# Substitutions in a minibinder for bacterial dihydrofolate reductase

Target, bacterial dihydrofolate reductase: MILSVIVAVAENGVIGNAGRMPWHISEDLKRFKRITSGHPVVMGRKTFESLGSKPLPNRLNIVVTRNPEFTVPEGVVAVSSLEQVAEKYKDTAKEVFIIGGGEIYRQAVPLADKLYLTRIQAAPQGDTHFPEITADRWRMVWNETHPAAGETPAFEFTDYIRVGR

Starting minibinder, 77 residues: QLTAEAKQDAAIFDDFAVTEDDENLTPEARAAKKKLAKKMKKRFLKIAPTASSGEVLAFLLQTIGALEEIEKAGRKQ

The site combines hydrophobic target residues (L29, F32, L51, L56), polar ones (H24, S26, N58) and basic ones (K30, K33, R59). The binder meets it mainly through helices 1 and 4. All structures and outcomes here come from computation, not experiment. Each variant is compared with the incumbent, the best design so far.

## 1. E69->Q

E69->Q, in helix 4, is predicted to leave the stability of the complex about unchanged. The glutamate only grazes target P57 and N58, while glutamine rests against N58 and hydrogen-bonds to it. Binder D9 meanwhile loses its hydrogen bond to target H24, which may offset the gain. The starting design remains the incumbent.

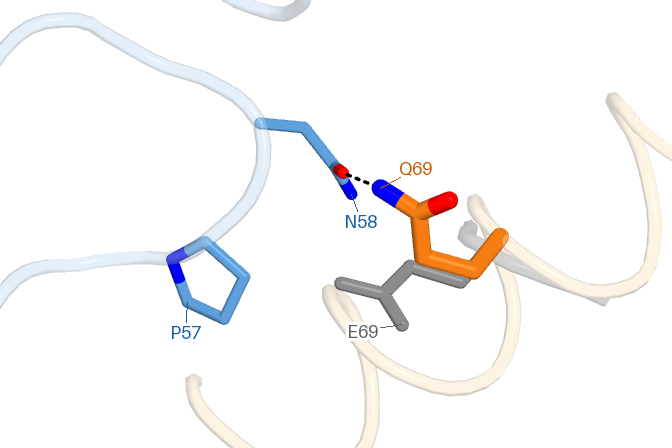
E69->Q beside target P57 and N58, with the old side chain gray, the new one orange and target residues blue. Dashes in these pictures mark polar contacts in a single prediction; the text counts only contacts that most of the models share.

## 2. D9->S

In helix 1, D9->S is predicted to destabilize the complex, so D9 stays. The aspartate lies against target H24 and hydrogen-bonds to it. A shorter, neutral serine may be a poorer partner for histidine, but the variant cannot be placed reliably, so its contacts are unknown.

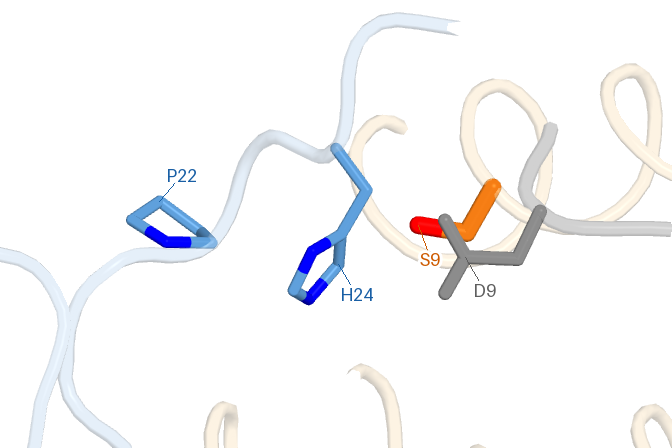
D9->S with target P22 and H24.

## 3. L60->T

Destabilization is predicted for L60->T, in helix 4, and the substitution is dropped. Leucine sits against target H24 and L29. The variant's binding geometry is uncertain, though the smaller, more polar threonine probably covers this surface less well.

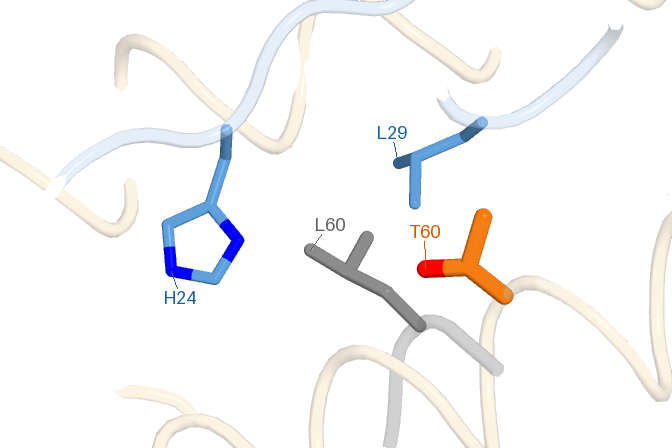
L60->T near target H24 and L29.

## 4. Q8->Y

Q8->Y, in helix 1, is predicted to destabilize the complex strongly. Glutamine contacts target E151 and hydrogen-bonds to T152. A bulky ring may not fit beside this target loop, although no dependable model of the variant shows it. Q8 is retained.

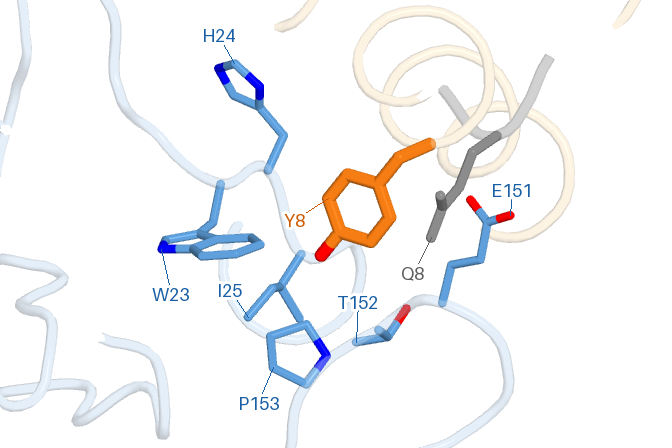
Q8->Y among target residues including H24, E151 and T152.

## 5. A58->G

A58->G, in helix 4, is predicted to stabilize the complex greatly, and this variant becomes the incumbent. Alanine's methyl group presses on target L51, whereas glycine hardly reaches it. Glycine usually costs helix stability, so a plausible inference is that removing the methyl lets the helix seat better on the target.

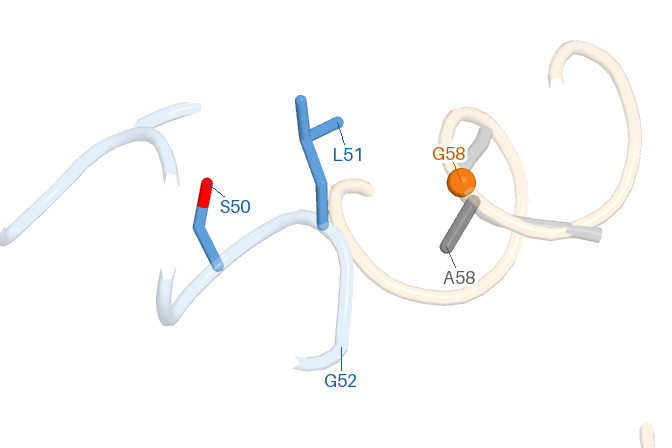
A58->G beside target S50, L51 and G52.

## 6. T19->Q

In a binder loop, T19->Q is predicted to destabilize the complex severely and is discarded. Threonine only brushes target K30, while the longer glutamine makes fuller contact with it. That added contact does not explain the loss.

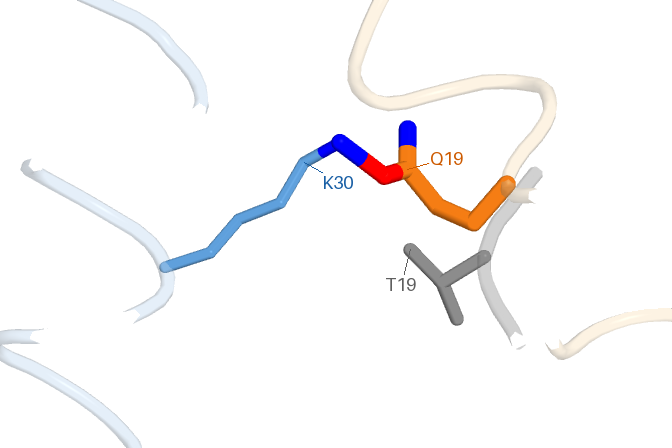
T19->Q next to target K30.

## 7. Q8->N

Predicted stability holds about level with Q8->N, and the incumbent keeps Q8. Both amides lie against target E151. Together with the tyrosine variant, this suggests that the position tolerates shortening more readily than added bulk.

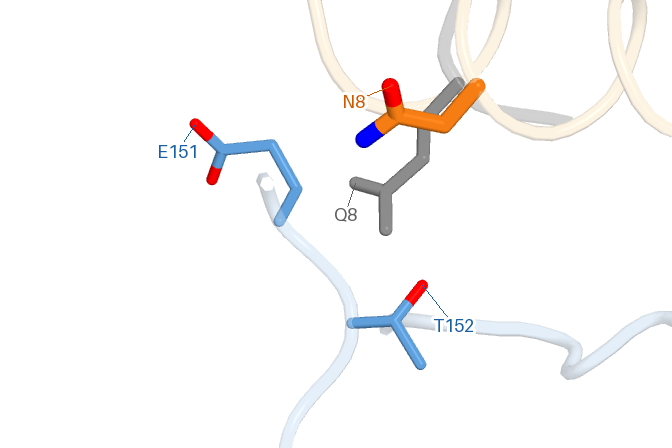
Q8->N with target E151 and T152.

## 8. E69->L

E69->L is predicted to stabilize the complex and joins G58 in the incumbent. Where glutamate skims target P57 and N58, leucine settles against N58, although binder I64 loses contact with target L29. Glutamine also removes the charge and contacts N58, without benefit in the starting design, so leucine's particular fit may matter.

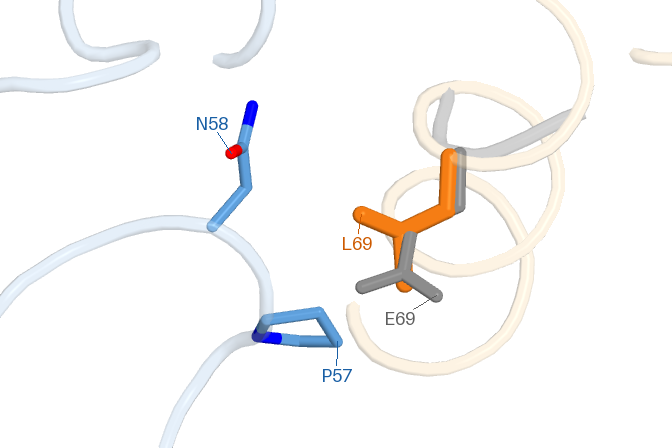
E69->L near target P57 and N58.

## 9. D15->R

A large destabilization is predicted for D15->R, in helix 1, so D15 stays. Although close to the target's acidic E27, the aspartate hydrogen-bonds to S26 and makes both a salt bridge and a backbone hydrogen bond with K30. Reversing the charge probably turns attraction to K30 into repulsion, but the variant's placement is too uncertain to tell.

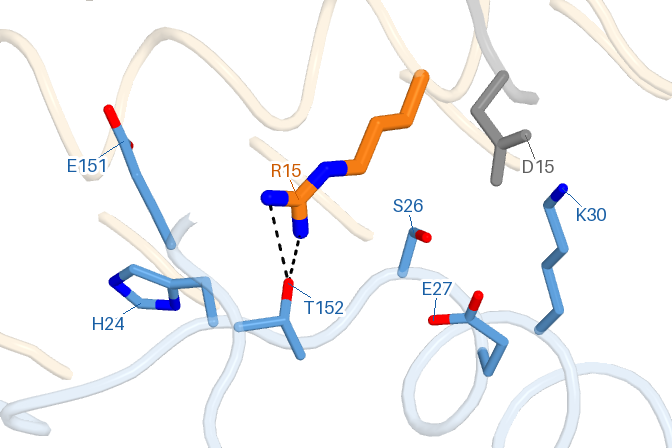
D15->R among target residues including S26, E27 and K30.

## 10. L61->I

L61->I, in helix 4, is predicted to destabilize the complex sharply and is rejected. Leucine touches target F32, L51 and L56; isoleucine misses L51. Elsewhere, binder Q62 gains contact with target P57, and binder I64 trades target K30 for L29. Isoleucine branches nearer the backbone, so this hydrophobic patch appears sensitive to shape even at equal size.

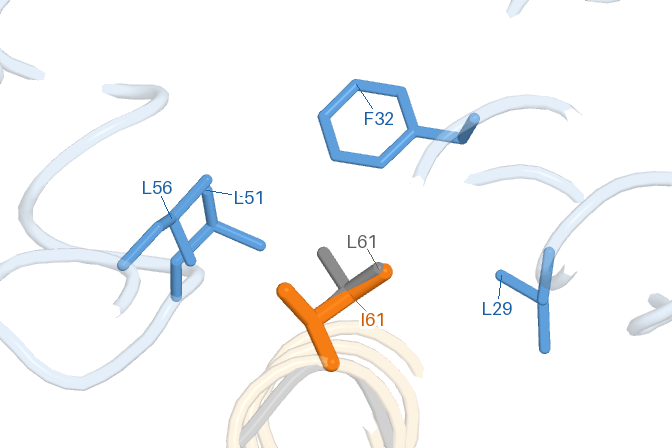
L61->I with target L29, F32, L51 and L56.

## 11. K72->Q

K72->Q, in helix 4, has essentially no predicted effect on stability, and the incumbent stands. Lysine lies along target N58 and hydrogen-bonds to it, while glutamine scarcely meets S37 and N58. The lysine's contacts therefore seem to contribute little.

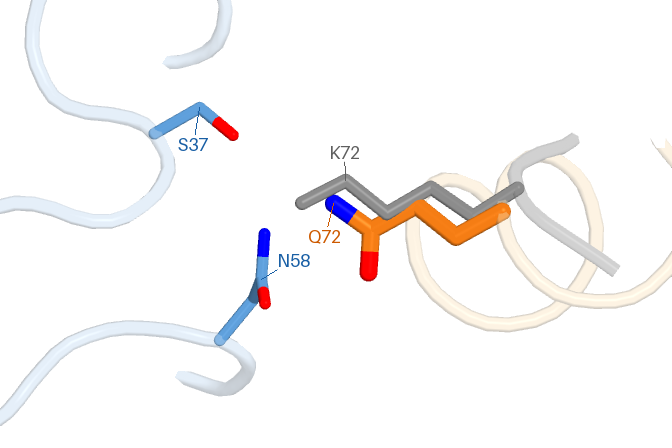
K72->Q beside target S37 and N58.

## 12. A31->K

With A31->K, in helix 3, the complex is predicted to be about as stable as before. Neither residue contacts the target consistently, which probably explains the indifference. Binder I64 regains target L29 without evident benefit, and A31 is retained.

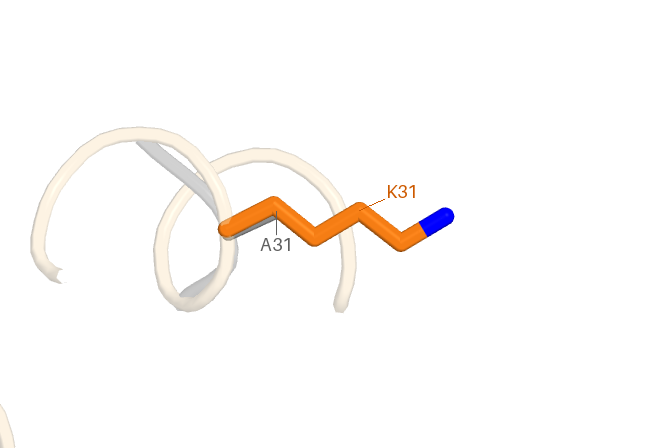
A31->K, with no target residue near enough to show.

## 13. G58->W

G58->W is predicted to destabilize the complex heavily, so glycine stays. Tryptophan leans on target L51, which glycine hardly touches, and on K54, but binder L61 loses its own contact with L51. As with alanine, a side chain here may keep helix 4 from seating well.

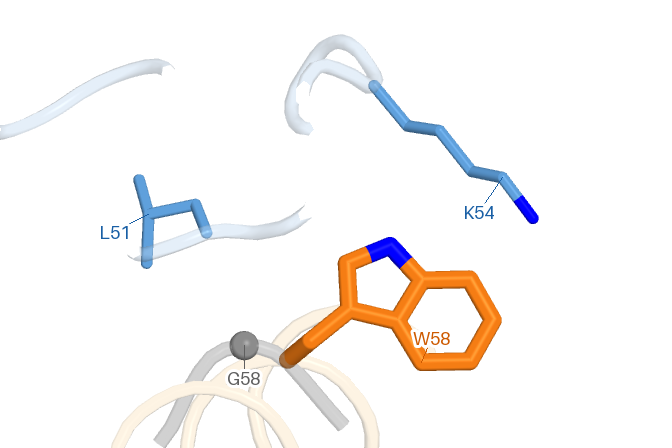
G58->W near target L51 and K54.

## 14. L69->T

Little change in stability is predicted for L69->T, and L69 remains. Threonine replaces leucine's packing against target N58 with a hydrogen bond. Binder I64 also gains contact with target L29, while binder K72 and the G65 backbone gain hydrogen bonds to target S37 and N58, respectively. These interactions may compensate for the lost packing.

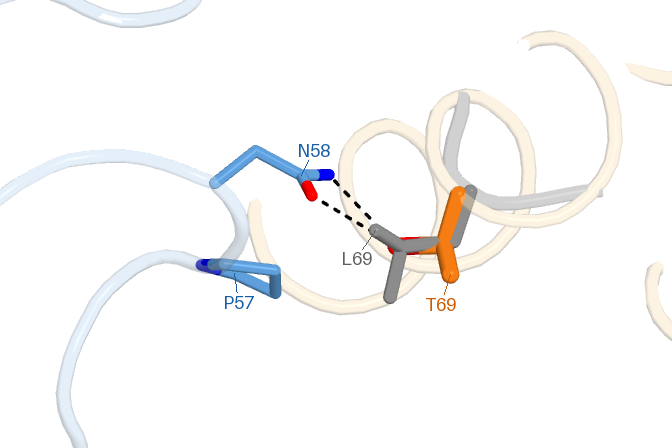
L69->T with target P57 and N58.

## 15. D9->S

On the present incumbent, D9->S is again predicted to destabilize the complex and is set aside. This time aspartate and serine both make only marginal contact with target H24, so the contacts do not account for the preference.

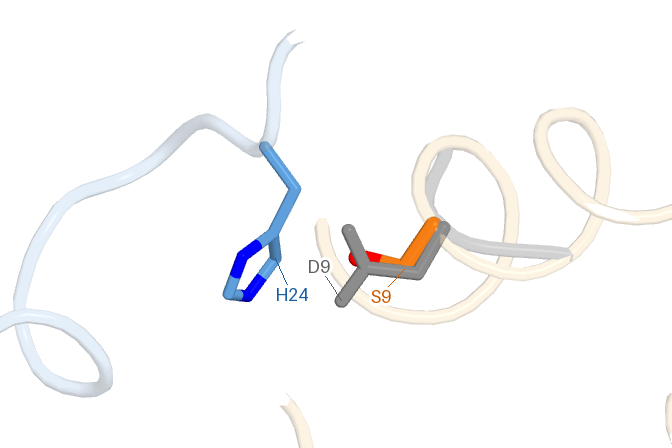
D9->S next to target H24.

## 16. E68->Q

In helix 4, E68->Q is predicted to destabilize the complex strongly. Glutamate forms a salt bridge with target R59, hydrogen-bonds to S37 and N58, and rests against K33 and N58. Glutamine manages only the K33 contact and a hydrogen bond to R59. Since the two are similar in size, the network probably depends on the charged carboxylate. E68 is kept.

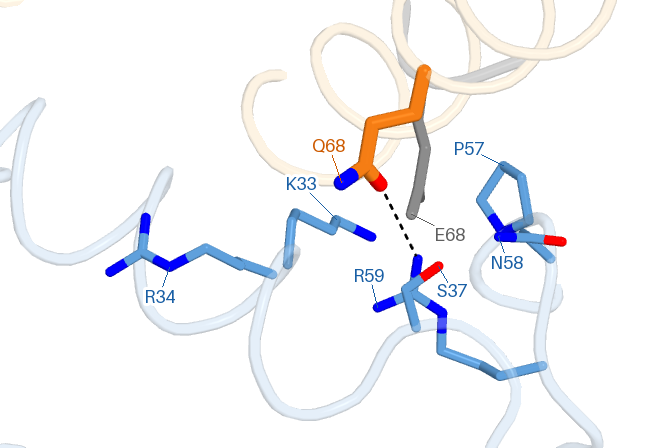
E68->Q among target residues including K33, S37, N58 and R59.

## 17. V56->R

V56->R, in helix 4, is predicted to stabilize the complex and is carried forward. Valine sits against target H24, whereas the longer arginine hydrogen-bonds to the backbone of P22. Binder D9 gains a hydrogen bond to the target's H24 backbone, and binder I12 and I64 gain contact with target L29, though I64 leaves K30. The benefit may come from both arginine's reach and these adjustments.

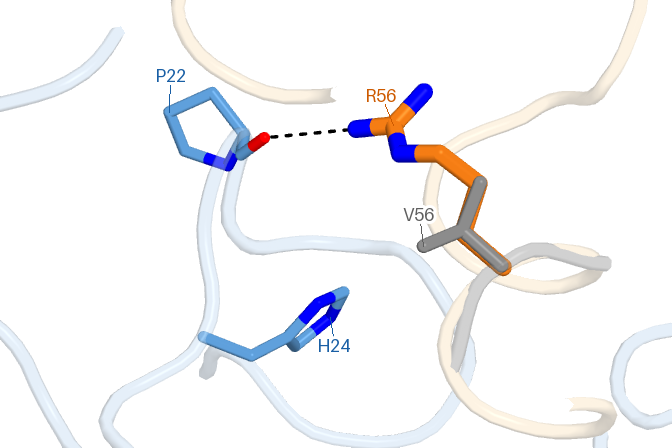
V56->R beside target P22 and H24.

## 18. L57->F

The prediction for L57->F, in helix 4, is a destabilized complex, so L57 stays. Phenylalanine keeps leucine's contacts with target H24 and L51 and adds R20 and L29. Binder D21 gains a salt bridge with target K33, but binder E55 loses its backbone-to-backbone hydrogen bond with target S50, and binder L69 shifts from target N58 to P57. The larger ring may nudge the helix out of position.

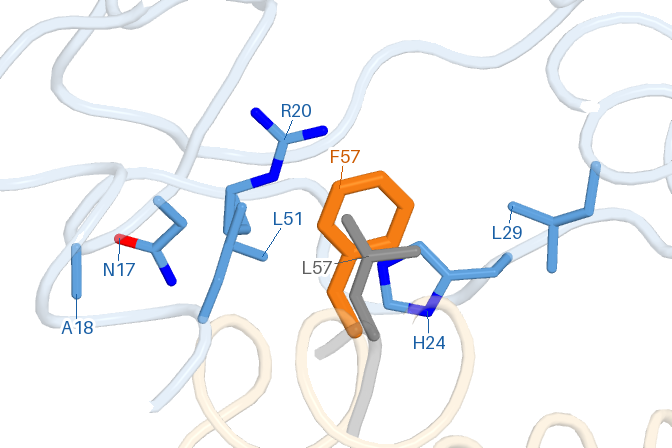
L57->F among target residues including R20, H24, L29 and L51.

## The best design and what the target favors

The best design carries V56->R/A58->G/E69->L. Its interface is modelled with confidence, and its complex is predicted to be far more stable than the starting one.

Its sequence: QLTAEAKQDAAIFDDFAVTEDDENLTPEARAAKKKLAKKMKKRFLKIAPTASSGERLGFLLQTIGALELIEKAGRKQ

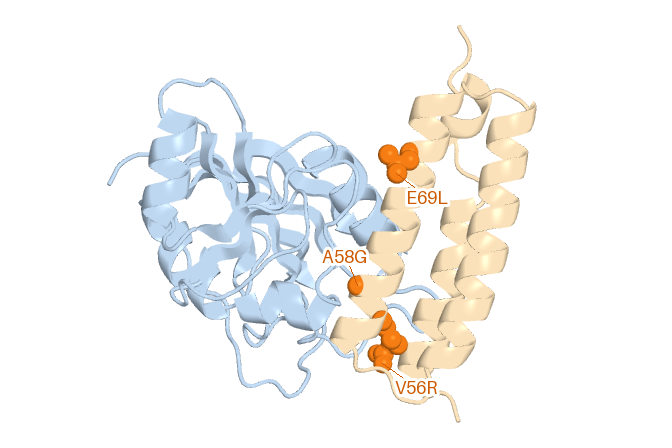
The final complex, with the target pale blue, the binder pale orange and side chains that differ from the start as orange spheres.

The predictions favor a hydrophobic face on binder helix 4, with leucines at 57, 60 and 61 covering target H24, L29, F32, L51 and L56. Binder I12, F16 and I64 add packing around target L29, though none is varied here. Beside this face, glycine is favored at binder position 58 and arginine at 56, where it reaches the target backbone.

Acidic binder residues are favored around that core: D9 at target H24, D15 near S26 and K30, and E68 at S37, N58 and R59. Leucine and threonine serve about equally at binder position 69, as do glutamine and asparagine at 8, while 31 and 72 tolerate the substitutions tried.

The predictions disfavor neutralizing binder D9 or E68, reversing the charge of D15, aromatic rings at 8, 57 or 58, β-branched residues at 60 or 61, and glutamine at 19. Overall, they favor matching the target's shape and charge over simply adding contacts.